The starting design was an 82-residue minibinder set against a DUF427 domain-containing protein from the Terrabacteria group.

Target sequence, possibly a single domain of the protein: MKRLRVEPAARRVTVRFNGTVVADSTHALVLHETGLPPVYYLPPRDVRMEYLTPTDHQTRCPYKGLARYWTVRVGDHTAENAAWSYPEPDQPDAQPIAGYLAFYPDRLEVTVA

Starting binder sequence: NNPYEAEQRAILAELRALLERAQVAAAEGTLTPELTKRIFKALGKRFYRLDDWEEKGLLPPEIAAAMEEIYAAVDEFQGTYQ

Computed backbone of the complex, before any changes:
């Protein structure tokens, strides 16, 4: 079994922060990584970027490359570094998520329908 | 007998050396974004080779466990480098 597998979620994925929809997509991808729960990656066109502010936080994965982060802000509420993206994944198996955004489900409400 | 074991163990040693190189550079204040990128690409190529053997059922469980320990240490390292 490959460590990374990306496939269409084939479901509607909605991301809310404090009741406000910050992303909503029927074109999300799901990434399966050995030993981790699945992660939904949404195309940037389905993300309401006005709620997202880029930050200087960065991490690096040996498989997925550099991760860039955004703080999610709605009104007076913020979730610091709660969204991320891998703009240039290193491994071919991760390439389909290039530029797509993911959100921490313990910081925002991520629902899959 | 596993005909790939010597190569697999050499790759584990290379993974440990790459992580150590990043850790030493960080401690000395010489770890740059460019060096980090090179080291992490090198880590990824080696993890990929071990993963490929594991997918084919050719990776001994003890080597797979060592790989996962190194991966966890790499993950911890990036938390301190930020």
């Amino acid at each position: 079994m490959k460590r990374l597998r990306v496939e269409p979620a084939a479901r509607r994925v909605t991301v809310r922060f404090n009741g406000t929809v910050v992303a909503d997509s029927t074109h999300a991808l799901v990434l399966h990584e050995t030993g981790l729960p699945p992660v939904y990656y949404l195309p940037p066109r389905d993300v309401r970027m006005e709620y997202l502010t880029p930050t200087d936080h960065q991490t690096r994965c040996p498989y997925k490359g550099l991760a860039r982060y955004w703080t999610v802000r709605v009104g007076d509420h913020t979730a610091e570094n709660a969204a991320w993206s891998y703009p240039e994944p290193d491994q071919p198996d991760a390439q389909p998520i290039a530029g797509y955004l993911a959100f921490y489900p313990d910081r925002l409400e991520v629902t899959v329908a | 007998n596993n005909p790939y074991e010597a190569e697999q163990r050499a790759i584990l040693a290379e993974l440990r050396a790459l992580l150590e190189r990043a850790q030493v550079a960080a401690a000395e204040g010489t770890l740059t974004p460019e060096l980090t990128k090179r080291i992490f690409k090198a880590l990824g190529k080696r993890f990929y080779r071990l993963d490929d053997w594991e997918e084919k059922g050719l990776l001994p469980p003890e080597i797979a466990a060592a790989m996962e320990e190194i991966y966890a240490a790499v993950d911890e390292f990036q938390g301190t480098y930020q």

The binder's second and third helices lay against a target loop containing Arg60, Cys61, Pro62 and Tyr63. Binder residues Phe40, Phe47, Tyr71 and Val74 gathered around that loop's proline, while the binder's Asp51 and Glu68 formed salt bridges with target Arg3. All structures and effects on binding described here were computed, and none has been tested by experiment. Each candidate was made by mutating the template, meaning the best binder found up to that point, and was compared with it.

When Leu43 was changed to Ile and Gly44 to Met, predicted affinity fell far below that of the starting design. Both original residues sat on helix 2 and grazed target Pro62, with the glycine also near target Gln91. The candidate could not be placed reliably on the target. Methionine may have needed more room than was available, but the two mutations could not be judged separately.

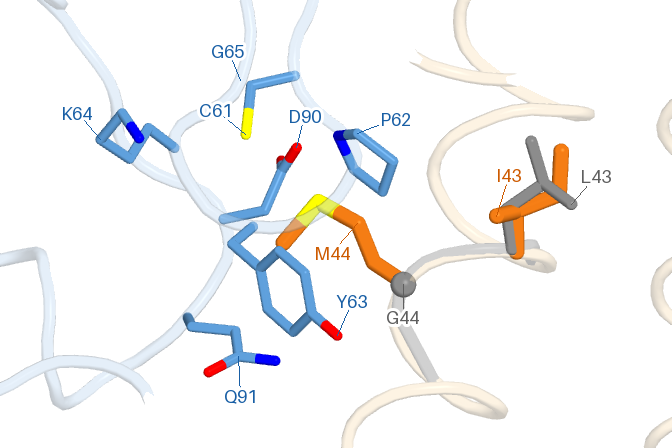
Leu43 to Ile and Gly44 to Met, overlaid on the earlier pose near target Pro62 and Gln91, with old side chains gray, new ones orange and target residues blue. The close-ups each come from a single predicted structure, whose polar contacts are dashed; some don't hold up in repeat predictions, and the text doesn't count them.

The Tyr48 to Thr candidate was predicted to bind much worse. The tyrosine had rested against target Gln91 from helix 2, and without it no dependable binding arrangement emerged. Threonine keeps a hydroxyl but probably lacked the reach and broad surface of the ring.

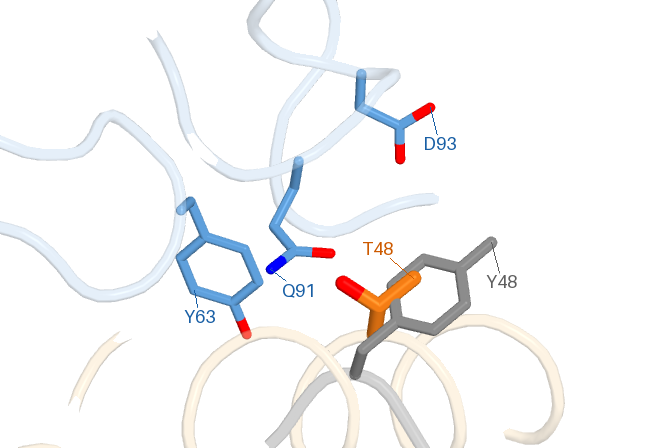
Tyr48 to Thr, beside target Tyr63, Gln91 and Asp93.

The computed effect of Tyr81 to Pro on binding was favorable. In the binder's C-terminal loop, the tyrosine had made no lasting contact. Proline nestled against target Ala67, Tyr69, Trp84, Tyr86 and Tyr104, and its backbone hydrogen-bonded to that same Tyr86. Its neighbors also engaged, Thr80 with target Arg60 and Cys61 and Gln82 with target Leu36, although binder Asp51 stopped packing against target Tyr63. Proline restricts the backbone and stacks well on aromatic rings, so it plausibly settled the tail onto this patch. This candidate became the template.

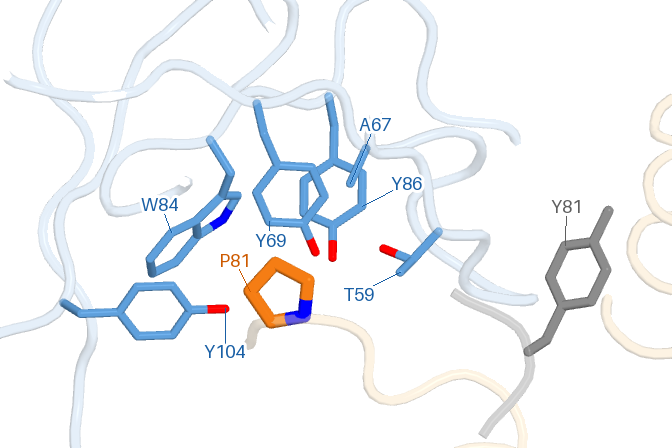
Tyr81 to Pro among target Tyr69, Trp84, Tyr86 and Tyr104, with the old binder overlaid on the new pose.

Modeled affinity dropped sharply from that of the new template after mutation of Tyr71 to Leu. This helix 3 tyrosine had touched target Arg3 and Tyr63 and hydrogen-bonded to target Glu33. Leucine has neither a ring nor a hydroxyl, which may explain why the candidate had no convincing fit.

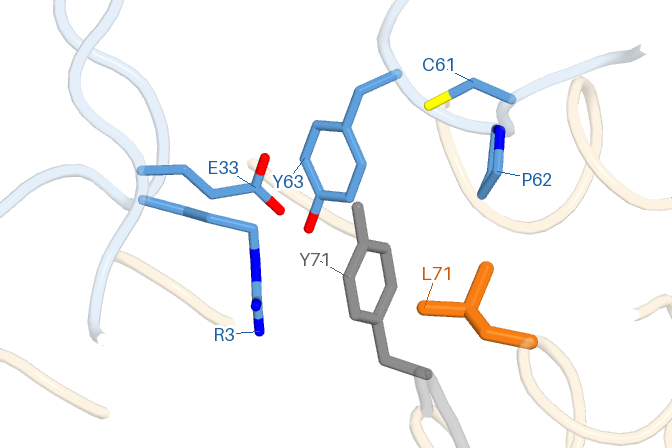
Tyr71 to Leu, overlaid on the earlier pose near target Arg3, Glu33 and Tyr63.

A candidate carrying Gly44 to Val was expected to bind far more weakly. In the template, the glycine backbone hydrogen-bonded to target Gln91, whereas with valine the binder's placement became uncertain. Together with the earlier methionine candidate, this suggested that helix 2 approached the target too closely here to accept a bulky side chain.

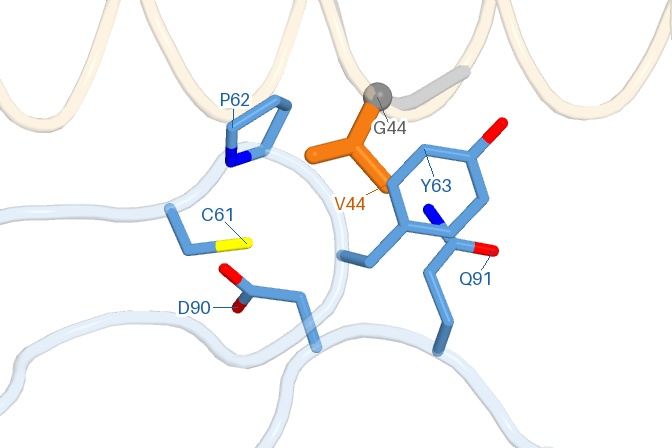
Gly44 to Val, overlaid on the earlier pose near target Pro62, Asp90 and Gln91.

Pairing Phe40 to Thr with Gln82 to Pro had an unfavorable predicted effect. Thr40 kept the phenylalanine's contacts with target Arg60 and Pro62 but missed Cys61. The tail also rearranged: Gln82 had lain against target Glu33, Leu36 and Val39, whereas Pro82 took over the aromatic patch and binder Pro81 moved to target Arg60 and Cys61. Either the smaller side chain at position 40 or the shifted tail could have been responsible.

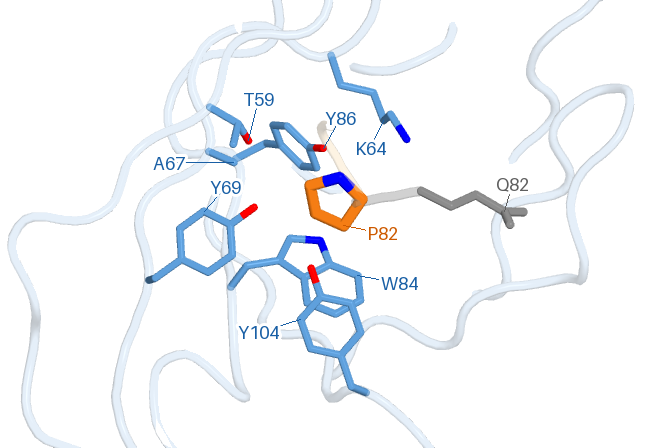
Gln82 to Pro, with target Lys64, Tyr69, Trp84, Tyr86 and Tyr104.

Computed affinity decreased steeply with Phe47 to Trp and Glu55 to Asp, both on helix 2. Phe47 had packed against target Pro62 and Tyr63, and Glu55 against target Lys2. No trustworthy complex was obtained, so an oversized ring and a shortened acid both remained possible causes.

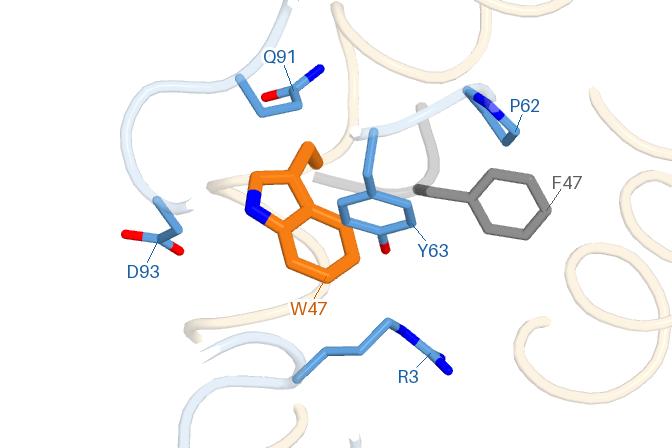
Phe47 to Trp, overlaid on the earlier pose near target Arg3, Pro62 and Tyr63.

The candidate combining Thr36 to Gln with Thr80 to Met was predicted to bind better. Position 36, on helix 2, touched target Arg60 before and after. In the tail, Met80 traded the threonine's contact with target Thr59 for one with Pro62, keeping Arg60 and Cys61. Binder Leu43, Asp51 and Gln78 gained packing against the same loop, while binder Gln82 lost a hydrogen bond to the backbone of target Pro37. A flexible, nonpolar methionine may have helped enclose target Pro62, although neither mutation was tested alone. Both were carried into the template.

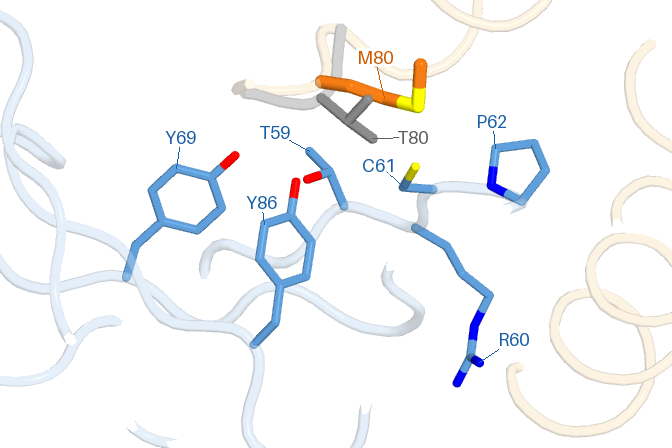
Thr80 to Met, beside target Thr59, Arg60, Cys61 and Pro62.

The modeled effect of Lys41 to Glu was essentially neutral. The lysine, on helix 2, had touched target Asp90, and glutamate put a like charge near that acid. Repulsion might have been anticipated, and the contacts did not explain its lack of effect. The template kept Lys41.

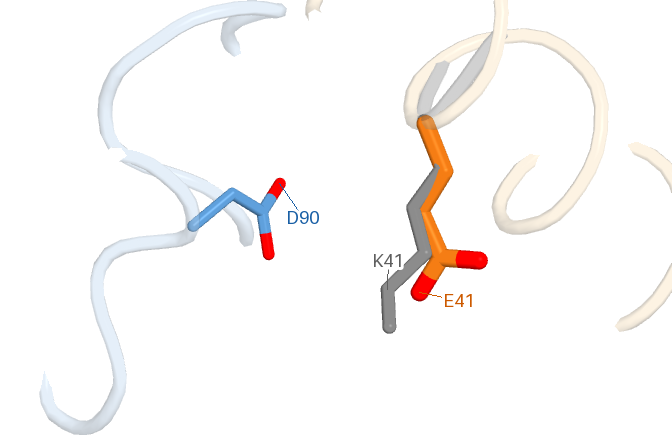
Lys41 to Glu, next to target Asp90.

Predicted affinity fell greatly relative to the template when Leu43 was mutated to Glu. Leucine had packed against target Pro62, which glutamate only brushed. Besides giving up that contact, the mutation put a charge beside a nonpolar cluster, where shedding water was probably costly.

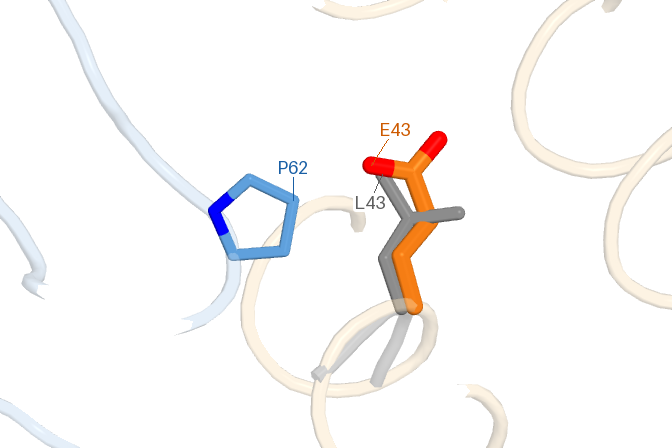
Leu43 to Glu, next to target Pro62.

The Phe40 to Ile candidate bound worse in the prediction. Like threonine before it, isoleucine reached target Arg60 and Pro62 but not Cys61, and binder Leu43 also lost its packing against target Pro62. Hydrophobic character alone seemed insufficient at this helix 2 position.

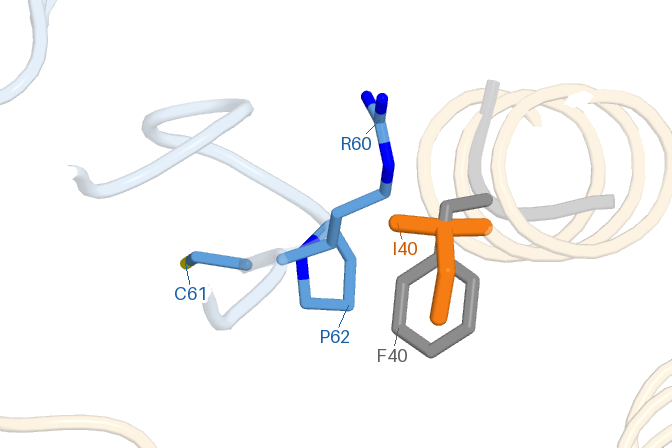
Phe40 to Ile, facing target Arg60, Cys61 and Pro62.

Reverting Pro81 to Tyr was strongly unfavorable for computed binding. Tyrosine only skimmed target Trp84 and Tyr104, losing the proline's wider packing and its backbone hydrogen bond to target Tyr86. Binder Gln82 also came away from target Leu36. The reversal supported the idea that this patch suited a compact, rigid residue.

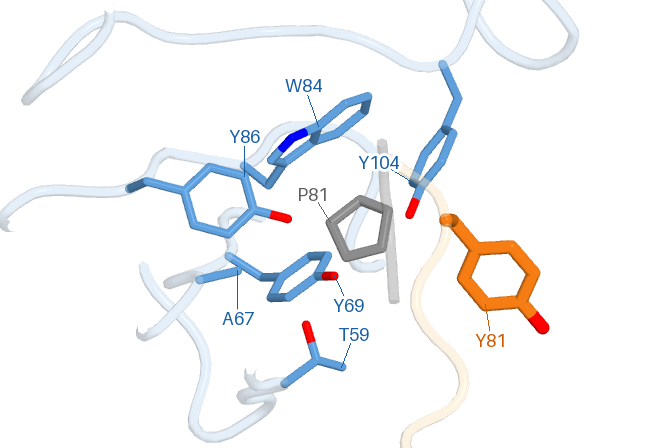
Pro81 to Tyr, with target Tyr69, Trp84, Tyr86 and Tyr104.

With Phe40 changed to Leu and Leu43 to Phe, expected affinity declined severely. Both original residues had contacted target Pro62, and exchanging them left the binder without a well-defined position. The overall composition was unchanged, so the location of each shape on the helix appeared to matter.

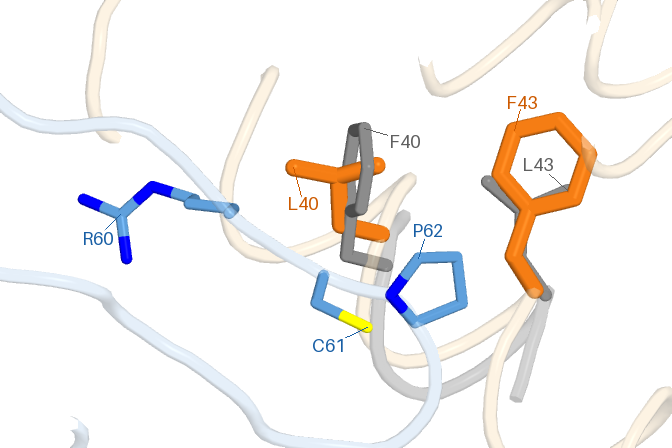
Phe40 to Leu and Leu43 to Phe, near target Arg60, Cys61 and Pro62.

The Glu68 to Pro candidate was modeled as a much poorer binder. It gave up a salt bridge to target Arg3 and yielded no reliable complex. Proline lacks the backbone hydrogen that a helix uses for bonding, so the residue that suited position 81 in the tail may also have distorted helix 3.

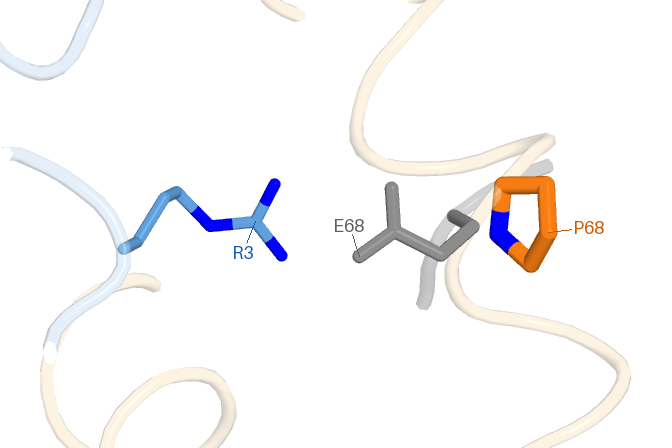
Glu68 to Pro, overlaid on the earlier pose beside target Arg3.

Combining Phe47 to Tyr with Glu55 to Asp had a markedly unfavorable effect on predicted binding. Tyr47 still lay against target Pro62 and Tyr63, but the shorter Asp55 scarcely reached target Met1 and Lys2. Binder Asp51 lost its salt bridge to target Arg3 and binder Met80 left target Arg60, although binder Gln82 regained its hydrogen bond to target Pro37. Weaker contact with the target's N-terminus may have mattered, but it could not be assigned to either mutation.

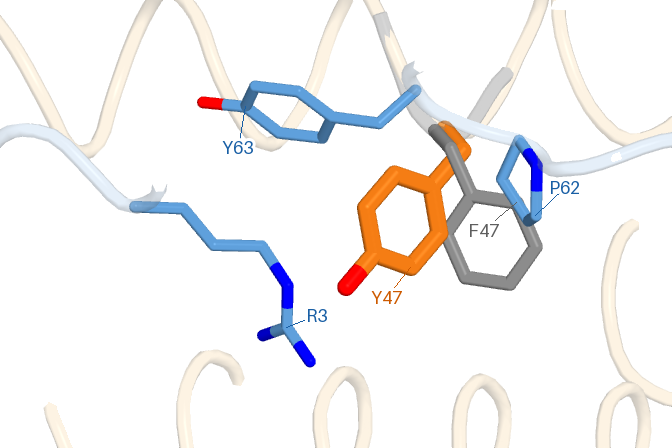
Phe47 to Tyr near target Arg3, Pro62 and Tyr63, with the old binder overlaid on the new pose.

Modeled affinity was far lower after mutation of Phe47 to Val, and the binder no longer had a clear seat on the target. Here position 47 was changed alone. The small, branched valine presumably could not span target Pro62 and Tyr63 as the phenyl ring had.

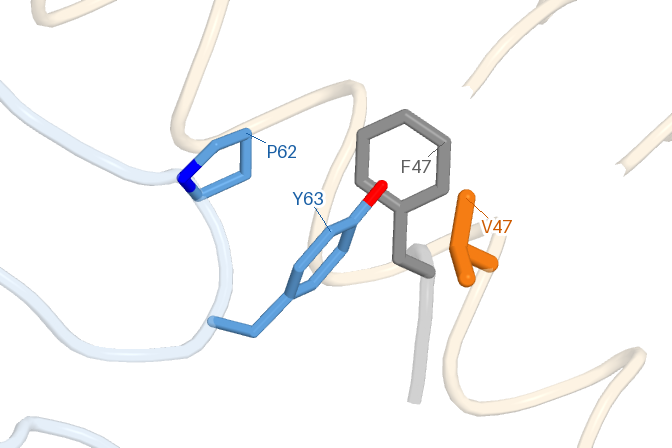
Phe47 to Val, facing target Pro62 and Tyr63.

The Phe40 to Gln candidate was computed to bind much worse. Glutamine retained target Arg60 and Pro62 but missed Cys61, as threonine and isoleucine had. Binder Gln78 also lost both its packing and its hydrogen bond with target Arg60, suggesting that the phenyl ring supported neighboring contacts as well as its own.

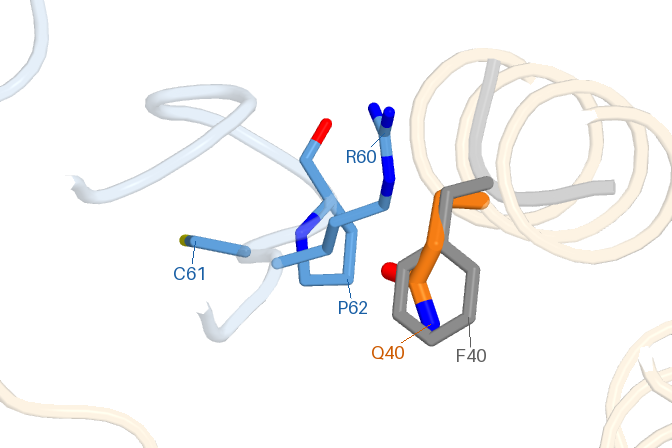
Phe40 to Gln, facing target Arg60, Cys61 and Pro62.

For Asp75 to Arg, the predicted effect on binding was favorable. The aspartate, on helix 3, had no consistent partner on the target, whereas arginine reached target Leu36. No new salt bridge appeared, so the gain may have come from arginine's long hydrocarbon stem resting on the leucine. The mutation joined the template.

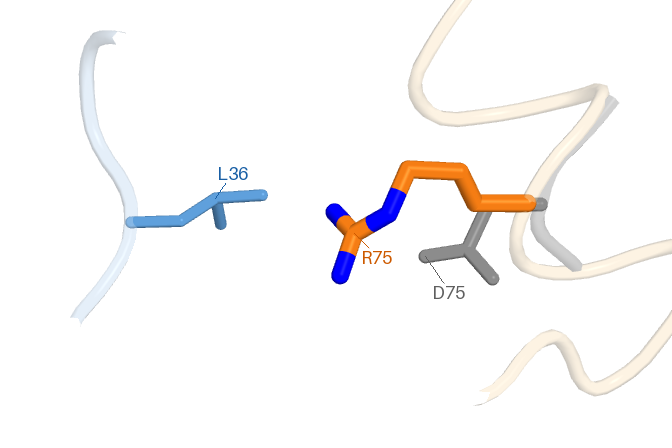
Asp75 to Arg, beside target Leu36.

Against that template, computed affinity decreased heavily when Gln78 was changed to Tyr. From helix 3, the glutamine had packed against target Arg60 and hydrogen-bonded to its backbone. The candidate gave no credible bound structure, perhaps because a rigid, bulky ring could not reproduce the amide's geometry.

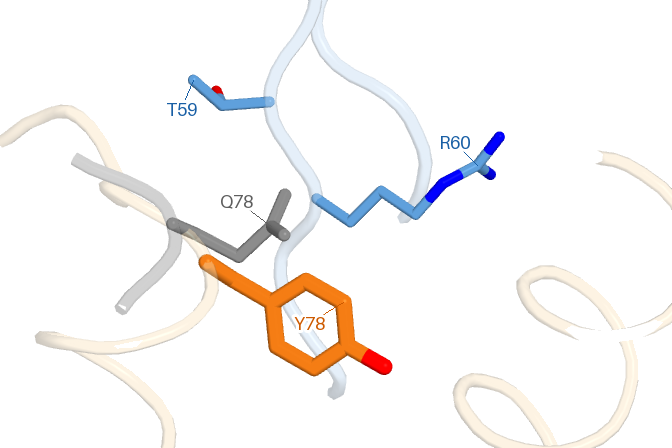
Gln78 to Tyr, near target Thr59 and Arg60.

The best design overall carried Thr36 to Gln, Asp75 to Arg, Thr80 to Met and Tyr81 to Pro. It was predicted to bind far better than the starting design, and its interface was modeled with confidence.

Final binder sequence: NNPYEAEQRAILAELRALLERAQVAAAEGTLTPELQKRIFKALGKRFYRLDDWEEKGLLPPEIAAAMEEIYAAVREFQGMPQ

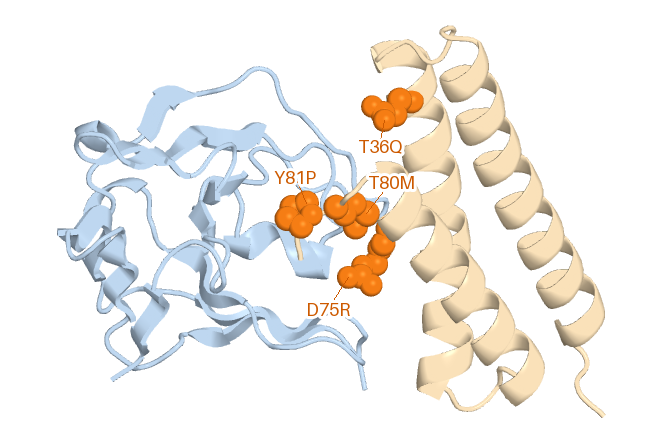
The whole final complex, with the target pale blue, the binder pale orange and side chains that differ from the start as orange spheres.

For this target, the predictions favored a closely fitted nonpolar surface around its Pro62 and Tyr63. On the binder, that meant phenylalanine at 40 and 47, leucine at 43 and a tyrosine at 71 able to hydrogen-bond to target Glu33. Around this core, they favored binder Gly44 and Tyr48 beside target Gln91, the acids Asp51 and Glu68 facing target Arg3, and the amide of Gln78 on the backbone of target Arg60.

The predicted gains lay at the edges of that core: a proline at binder position 81 against the target's aromatic patch, a long arginine at 75 reaching target Leu36, and methionine at 80 together with glutamine at 36. Binder position 41 tolerated either charge. The changes the predictions argued against were added bulk at 44, a negative charge at 43, proline within helix 3, a large ring at 78, and smaller side chains in place of the aromatic residues at 40, 47, 48 and 71.